# Substitutions at the interface of an antibody Fv with a Spirosoma BON domain-containing protein

The starting design was an antibody Fv set against helices and loops of its target, a BON domain-containing protein from Spirosoma. All structures and changes in binding described here were computed, and none was measured.

Target sequence: MNSIPDEEQLKKNVEDRIREAILAIEPDAQVTVSVDMRTGKVVVEGADDDLVNRAIDSIPSSDSSDE

Starting design: VH: QVQLKQSGPGLVQPGGSLSITCTVSGFSLSDYFVHWVRQSPGKGLEWLGVIFASGGTTYNTPFTSRLSINKDNSKSQVFFKMNSLQSNDTAIYYCARGLDPKLLGMDYWGQGTLVTVSA VL: DIQMTQSPVILSVSPGERVSFSCRASQSVLDFLHWYQQRTNGSPRLLIKYVNELASGIPSRFSGSGSGTDFTLSINSVESEDIADYYCQQGVFIPSTFGAGTKLELK

Here is the predicted structure of the unmutated complex.
């Protein structure tokens, strides 16, 4: 039944969102994203700070080119 | 078609307890979160907690010792209980459906329950 | 807790004018930024979800934009039915938090 606490599922959703944003810029990136849901602190392994900042700044993209 | 209907307004004495029932229709409680938010002149809109589709709960830290949220999926009802109310707990209390079962946004809101804690 | 700061406190405009509401988060809330309308004696109503997606049944005169910590709600031609309070909410970090609101009134 509850194999993953519900708060942990929220954490995974946020981490996946950030990882997807990084992969949108660098499809071959090998990254591990960790988010503290109470403080909002984000730690990313496997990407330099510039890539991470560009990825986070792209969320949301004002360019919804997929229409 | 999605509706959240809340039990009526309450007058609570200081130190008393508050119980609100949120009856939902147009969706299943096994598929959606239900949040509780209150609105007061002093603090505006304040998130109190959520009951997840699974039945688990997370509460805003100041309320963890006195707030309990439960539900009965078969009755489409969510139950909000808060103890030890004081005058600054006077507010309109809302239940709201989670926008996405994975996230904390809210799309449909109940009509609100005015709760007055008289001195 | 993440603070959501809305400005201005009150917007006074004439019908047909364009208006913009500002919301700033004390740290990035990614794209988990939602906007709500609350008319007098009403419950909050979802207007915009995920920064720029119109909620069901919301007129196209409403739009949202922004990124990072700085977000904007816009009405491109204000109508009398738009008189209300407007709130932003971050829906990602615990506890979820709301701005203090901006009141829209017509001159």
């Amino acid at each position: 039944m509850n194999s993953i606490p519900d708060e942990e599922q929220l954490k995974k959703n946020v981490e996946d969102r950030i990882r997807e944003a990084i992969l949108a810029i660098e499809p071959d990136a090998q990254v591990t994203v960790s988010v503290d849901m109470r403080t909002g602190k984000v730690v990313v392994e496997g990407a330099d700070d510039d890539l991470v900042n560009r990825a986070i700044d792209s969320i949301p993209s004002s360019d919804s080119s997929d229409e | 078609q999605v509706q959240l209907k809340q039990s009526g307004p309450g007058l609570v004495q200081p130190g008393g307890s508050l119980s609100i029932t949120c009856t939902v229709s147009g969706f299943s409680l096994s598929d959606y979160f239900v949040h509780w938010v209150r609105q007061s002149p002093g603090k505006g809109l304040e998130w109190l907690g959520v009951i997840f589709a699974s039945g688990g709960t997370t509460y805003n830290t100041p309320f963890t010792s006195r707030l309990s949220i439960n539900k009965d999926n078969s009755k489409s009802q969510v139950f909000f209980k808060m103890n030890s109310l004081q005058s600054n707990d006077t507010a309109i209390y809302y239940c709201a459906r989670g926008l996405d079962p994975k996230l904390l946004g809210m799309d449909y809101w109940g009509q609100g329950t005015l709760v007055t804690v008289s001195a | 807790d993440i603070q959501m700061t809305q400005s201005p406190v009150i917007l006074s405009v004439s019908p047909g004018e364009r208006v913009s509401f500002s919301c700033r988060a004390s740290q990035s809330v990614l794209d988990f930024l939602h906007w709500y309308q609350q008319r007098t004696n009403g419950s909050p109503r979802l207007l915009i979800k995920y920064v720029n997606e119109l909620a069901s049944g919301i007129p196209s005169r409403f739009s949202g934009s922004g990124s990072g910590t700085d977000f904007t709600l816009s009405i491109n031609s204000v109508e009398s039915e738009d008189i209300a309070d407007y709130y932003c909410q971050q829906g990602v970090f615990i506890p979820s938090t709301f701005g203090a609101g901006t009141k829209l009134e017509l001159k």

Binder residues carry the prefix H: (heavy chain) or L: (light chain), and target residues have none. Numbering is sequential along each chain and follows no antibody scheme.

The heavy chain met the first target helix at D6, L10 and N13. The light chain covered a hydrophobic patch of V14, I18, I59 and P60, beside a salt bridge from L:D31 to R17. In CDR-L3, L:F93 and L:I94 lay against the loop running from M37 to G40. Each round modified the best design so far, called the template.

## Round 1: L:F32Y and L:V92L

L:F32 in CDR-L1 had rested against R17, and L:V92 in CDR-L3 against V14. What L:F32Y and L:V92L produced was essentially unaltered predicted binding, and the template was retained.

The tyrosine hydrogen-bonded to R17 and the leucine stayed on V14. L:Q27 and L:L30 gained packing against G40 and I56, respectively, while L:V51 lost P60, so gains and losses may have cancelled.

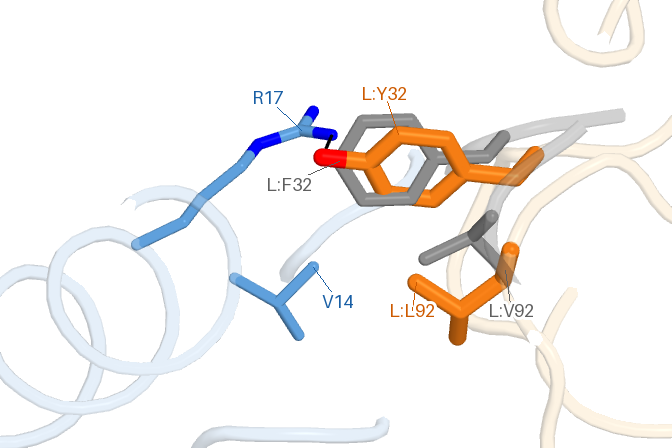
L:V92L and L:F32Y beside V14 and R17, with old side chains in gray, new ones in orange and target residues in blue. The close-ups each come from a single predicted structure, whose polar contacts are dashed; the text counts only contacts that most of the models share.

## Round 2: H:K102E and L:V51I

H:K102 in CDR-H3 had lain against N13 and bonded to it through its own backbone, while L:V51 in CDR-L2 touched P60. The variant carrying H:K102E and L:V51I was predicted to associate with the target more readily, and it became the template.

The isoleucine remained on P60, whereas the glutamate left N13 and only grazed L10. The H:Y59 backbone gained a hydrogen bond to R38, L:Q27 settled against G40, and L:I94 against M37. Reversing a positive charge near the helix bearing R17 may have helped, as may a larger side chain at P60, but neither was tested alone.

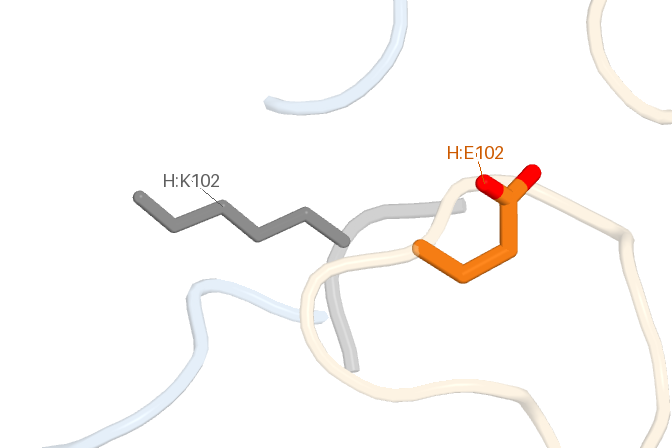
H:K102E, with the old binder laid onto the new pose and no target residue close enough to be drawn.

## Round 3: H:F52Y and H:L104I

H:F52 in CDR-H2 had covered D6 and L10, and H:L104 in CDR-H3 now only brushed L10. The binder was modified through H:F52Y and H:L104I, and its predicted affinity fell. Neither substitution was kept.

The tyrosine preserved the contacts of the phenylalanine, but the isoleucine had no lasting contact with the target. Its branching near the backbone may have limited its reach toward L10, although a cost from the tyrosine hydroxyl was also possible.

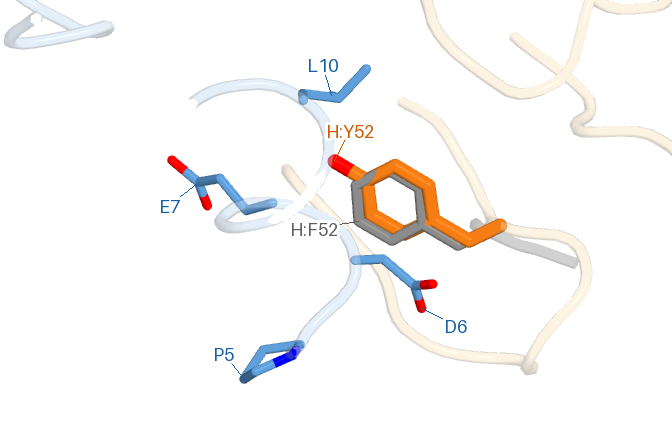
H:F52Y with target residues P5, D6, E7 and L10.

## Round 4: L:I94M

L:I94 in CDR-L3 had nestled among E7, M37 and R38, sharing a backbone hydrogen bond with M37. Against the template, L:I94M was weaker in modelled binding and was discarded.

Methionine retained E7 and the backbone bond but gave up packing against M37 and R38. The bond from H:Y59 to R38 also disappeared. The compact, branched isoleucine probably supported this target loop better than a flexible chain could.

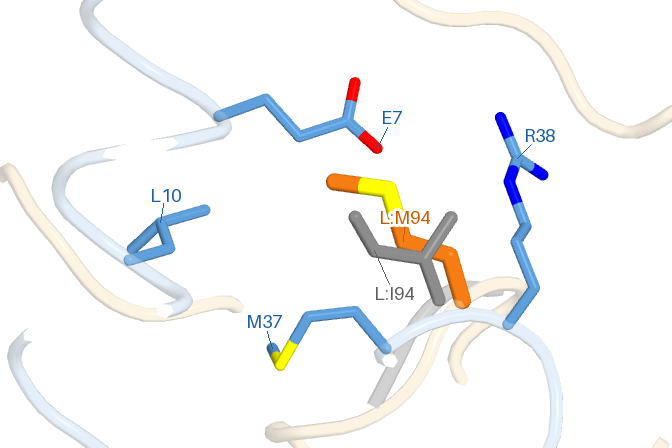
L:I94M with target residues E7, L10, M37 and R38.

## Round 5: H:L103G

H:L103G removed a CDR-H3 side chain that had made only glancing contact with L10. Between variant and template, the variant was predicted to bind more tightly, and it was carried forward.

Glycine was just as marginal at L10, and the packing of L:Q27 on G40 and of L:I94 on M37 was lost. The contacts therefore did not explain the gain. Glycine may have relieved strain in the loop.

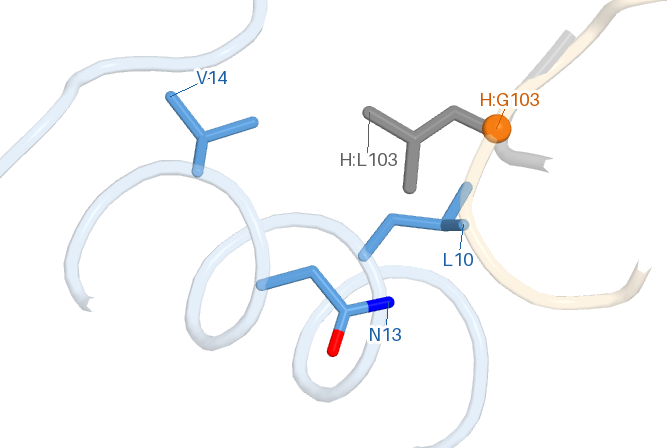
H:L103G with target residues L10, N13 and V14.

## Round 6: H:G56I and L:L30F

H:G56 in CDR-H2 had scarcely reached D6, and L:L30 in CDR-L1 had leaned on I59. What H:G56I and L:L30F produced was weaker predicted binding, so the template stood.

The isoleucine added nothing at D6, while the phenylalanine spread across V14, I18, I56 and I59. That broader coverage did not account for the decline. Either the fit of the ring or the loss of glycine's backbone freedom could have been responsible.

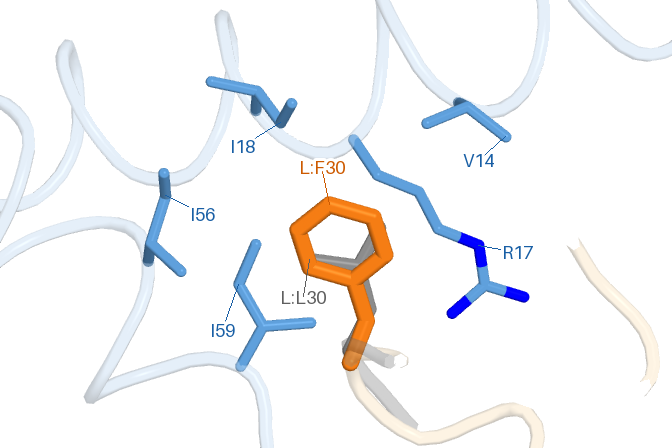
L:L30F with target residues V14, R17, I18, I56 and I59.

## Round 7: H:P101Q and L:V92A

H:P101 in CDR-H3 had skimmed L10 and N13, and L:V92 had pressed against V14. With H:P101Q and L:V92A, the binder was expected to associate more readily than the template, which it replaced.

The backbone of H:Q101 hydrogen-bonded to N13, and the alanine touched V14 and M37 only lightly. L:L30 gained V14 and R17, and L:Q27 again lay against G40. Replacing proline freed a backbone amide, and the smaller residue at L:92 may have let the light chain sit closer. Their contributions could not be separated.

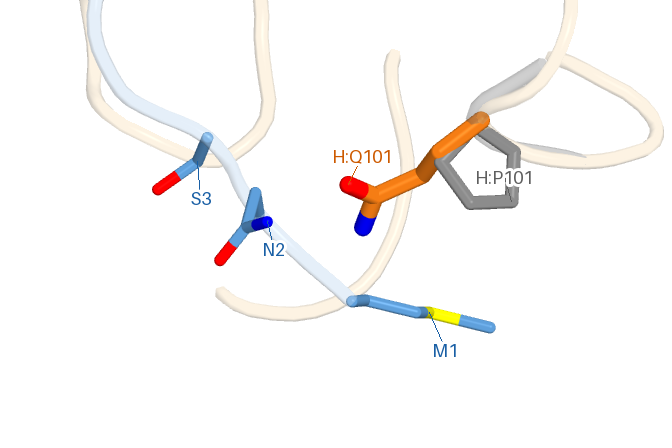
H:P101Q with target residues M1, N2 and S3.

## Round 8: L:L30Y

L:L30 now contacted V14, R17, I18 and I59. When the binder was modified through L:L30Y, its computed affinity held about steady, and leucine was retained.

Tyrosine exchanged R17 for I56, and L:F93 lost its contact with V14. The ring seemed to redistribute packing over the hydrophobic patch without improving it.

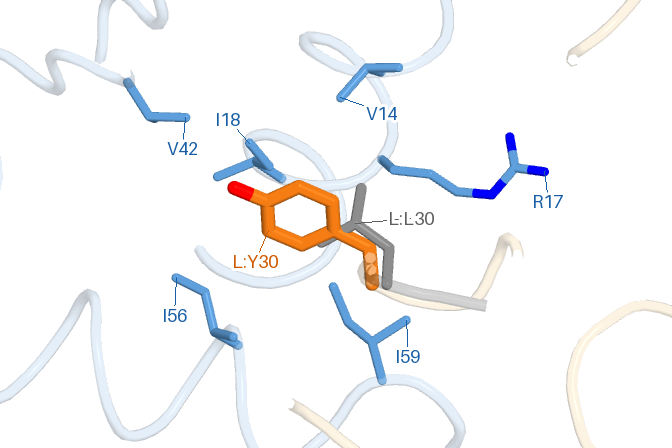
L:L30Y with target residues V14, R17, I18, V42, I56 and I59.

## Round 9: L:A92Y

L:A92Y placed a large ring where alanine had just reached V14 and M37. Compared with the template, predicted binding was far weaker, and the substitution was dropped.

The tyrosine packed against V14, H:F52 gained E7, and the H:E102 side chain bonded to N13. However, the backbones of H:Q101 and H:E102 lost the hydrogen bonds to N13 that they made in the template, and framework residue H:T61 lost its bond to R38. Bulk at L:92 probably shifted the Fv enough to disturb the heavy chain's fit.

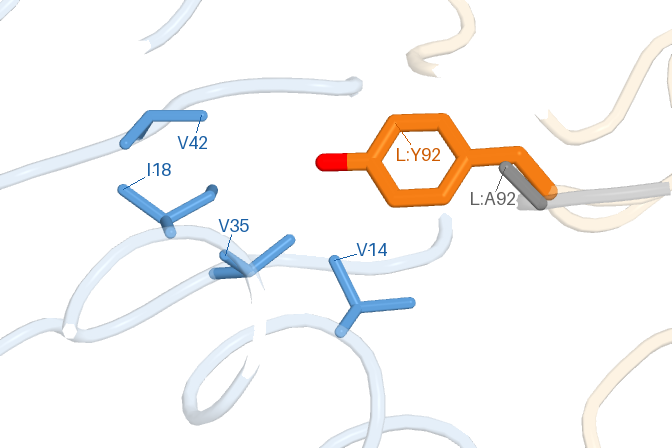
L:A92Y with target residues V14, I18, V35 and V42.

## Round 10: L:A92L and L:I94F

L:A92L and L:I94F enlarged both the alanine near V14 and M37 and the isoleucine lying against E7 and R38. Of variant and template, the variant was modelled as the weaker binder and was set aside.

Leucine met V14, L:L30 gained I56, and phenylalanine contacted E7, L10, M37 and R38 while keeping the backbone bond to M37. Yet H:Y59 and H:T61 lost their bonds to R38, as did H:Q101 to N13. Added CDR-L3 bulk again appeared to come at the expense of heavy-chain hydrogen bonds.

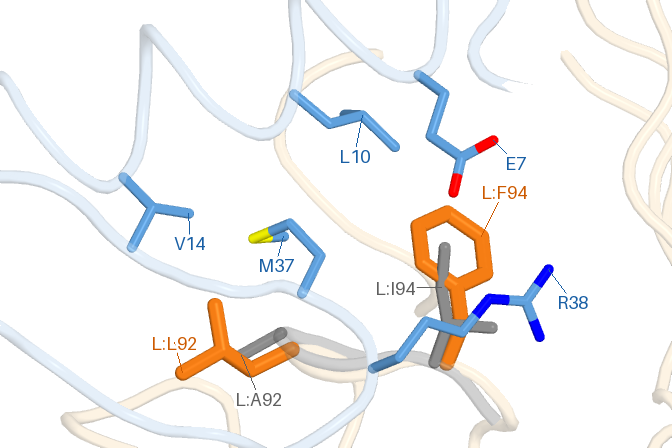
L:I94F and L:A92L with target residues E7, L10, V14, M37 and R38.

## Round 11: H:G56E and H:Y59A

In CDR-H2, H:G56 had sat at the fringe of D6, and the H:Y59 backbone had bonded to R38. H:G56E and H:Y59A produced little change in predicted binding and were not adopted.

The glutamate hydrogen-bonded to the backbone of D6 but brought its negative charge near that acidic residue. The alanine kept only faint contact with R38. Repulsion and the lost R38 bond may have offset the new interaction.

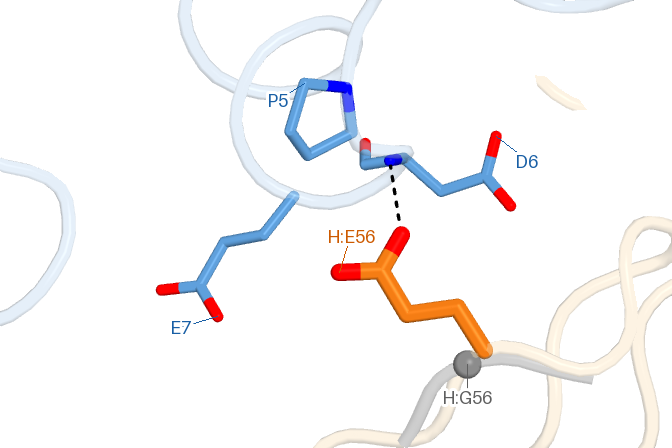
H:G56E with target residues P5, D6 and E7.

## Round 12: H:Y59W

H:Y59W enlarged the residue whose backbone bonded to R38. The variant was predicted to associate about as readily as the template, which stayed in place.

Tryptophan preserved that bond, consistent with an interaction that did not involve the ring. H:T58 gained a hydrogen bond to R38, while L:L30 lost contact with R17.

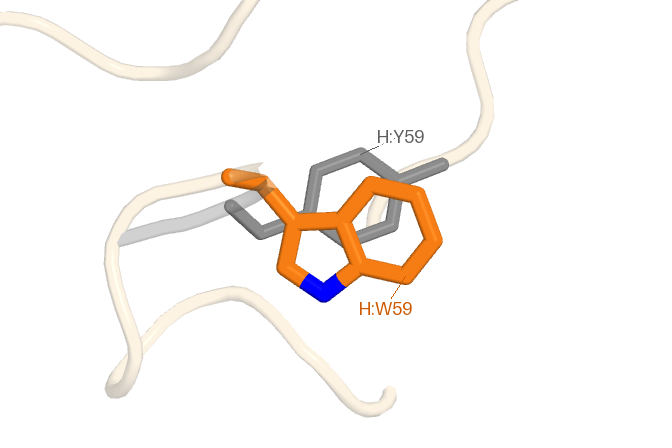
H:Y59W, with no target residue near enough to be drawn.

## Round 13: L:A92E

L:A92 had made light contact with the nonpolar V14 and M37. The binder was modified through L:A92E, and its predicted affinity fell sharply. Alanine was kept.

The variant could not be placed reliably on the target, so its contacts were unknown. A plausible cause of the decline was the cost of burying a larger, charged side chain in a confined hydrophobic site.

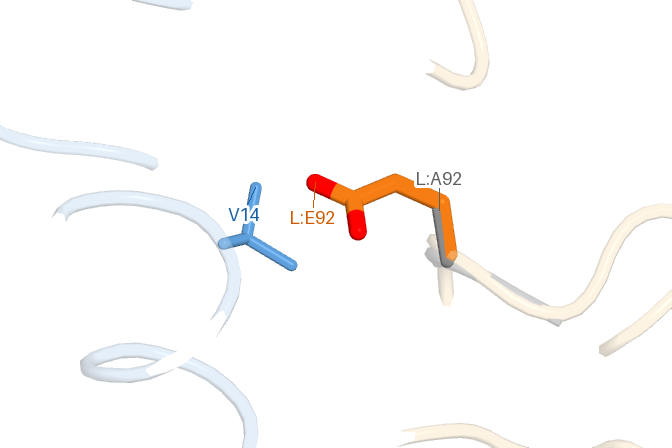
L:A92E beside V14, with the variant laid onto the earlier design's pose.

## Round 14: H:Q101D and L:D31N

H:Q101 had bonded to N13 through its backbone, and L:D31 in CDR-L1 had lain against R17 and I59, forming a salt bridge with the arginine. Against the template, H:Q101D with L:D31N was weaker in computed binding and was rejected.

The aspartate kept the N13 bond. The asparagine stayed on I59 but offered R17 only a hydrogen bond, and L:L30 lost R17. Loss of the salt bridge was the likeliest explanation, although the new charge at H:101 may have contributed.

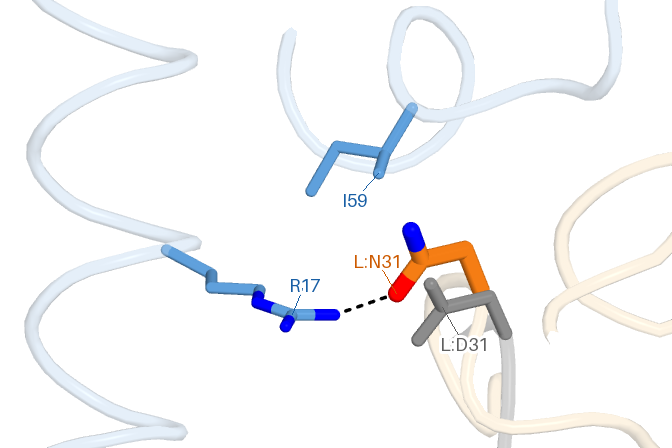
L:D31N with target residues R17 and I59.

## Round 15: H:F52Y and L:A92Y

H:F52Y and L:A92Y replaced the phenylalanine over D6 and L10 and the alanine bordering V14 and M37. Between variant and template, the variant was predicted to bind far more weakly, and it went no further.

H:Y52 added contact with E7, and L:Y92 rested on V14. H:T61 lost its bond to R38, H:E102 its backbone bond to N13, and L:L30 its contact with V14. Since L:A92Y alone had caused a large decline, it probably accounted for much of this one.

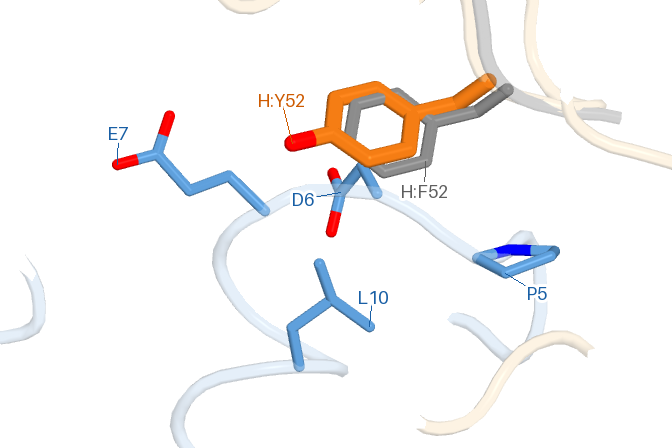
H:F52Y shown with P5, D6, E7 and L10 of the target.

## Round 16: H:F33I

H:F33 in CDR-H1 had only brushed L10. What H:F33I produced was much the same predicted binding, leaving the template unchanged.

Isoleucine made no persistent contact with the target, which suggested that the ring had contributed little.

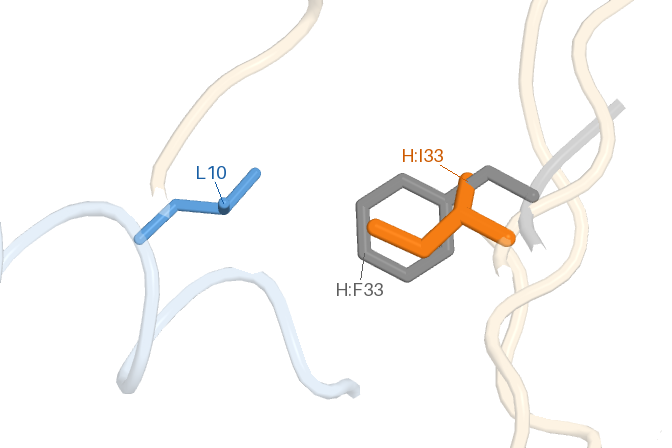
H:F33I with target residue L10.

## Round 17: L:F32E

L:F32 had covered both V14 and R17. The L:F32E variant was expected to associate less readily than the template and was not kept.

Glutamate lay against R17 and formed a salt bridge with it, but no longer reached V14. Meanwhile, H:E102 lost the salt bridge to R17 that it made in the template. The new charge pair apparently displaced an existing one while sacrificing hydrophobic contact.

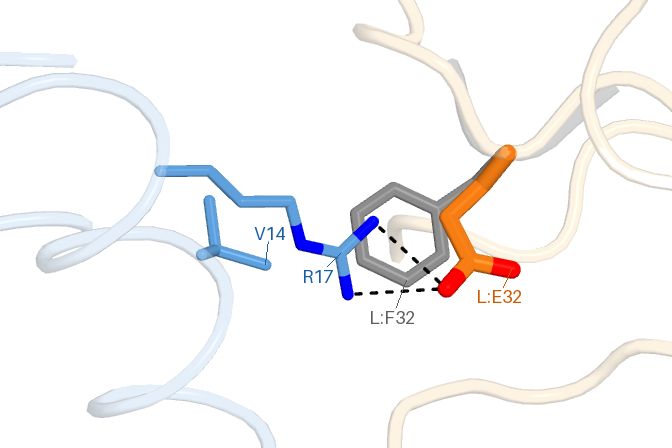
L:F32E with target residues V14 and R17.

## The resulting design and the target's preferences

The best design was the template established in round 7, carrying H:P101Q, H:K102E, H:L103G, L:V51I and L:V92A. It was predicted to bind far better than the starting design, and its interface was modelled with confidence.

Final design: VH: QVQLKQSGPGLVQPGGSLSITCTVSGFSLSDYFVHWVRQSPGKGLEWLGVIFASGGTTYNTPFTSRLSINKDNSKSQVFFKMNSLQSNDTAIYYCARGLDQEGLGMDYWGQGTLVTVSA VL: DIQMTQSPVILSVSPGERVSFSCRASQSVLDFLHWYQQRTNGSPRLLIKYINELASGIPSRFSGSGSGTDFTLSINSVESEDIADYYCQQGAFIPSTFGAGTKLELK

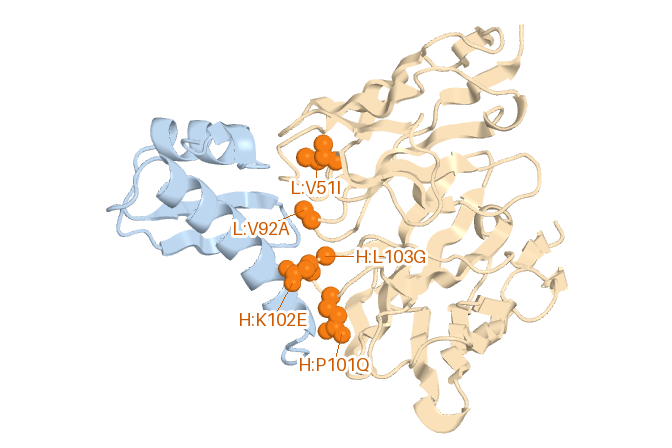
The whole final complex, with the target in pale blue, the binder in pale orange and side chains that differ from the start as orange spheres.

The predictions favored nonpolar cover for the patch around V14, with leucine at L:30 and aromatic rings at L:32 and L:93, plus isoleucine at L:51 over P60. R17 was best served by acidic residues at L:31 and H:102. At the M37–G40 loop, the preferred arrangement combined a branched isoleucine at L:94 with a small alanine at L:92, the most sensitive position tested.

On the heavy chain, the favored design covered L10 with H:F52 and H:L104 and hydrogen-bonded to D6 and E7 through H:S54 and H:T58. It held R38 through H:T61 and the H:Y59 backbone, and N13 through the backbones of H:101 and H:102, with glycine preferred to leucine at H:103. H:33 and H:59 tolerated the substitutions tried.

The predictions argued most strongly against tyrosine or glutamate at L:92. They also disfavored methionine at L:94, an acid in place of the L:32 ring and, less certainly, a neutral residue at L:31. Larger side chains that touched more of the target brought no predicted benefit, and did particularly poorly where heavy-chain hydrogen bonds to N13 and R38 were lost.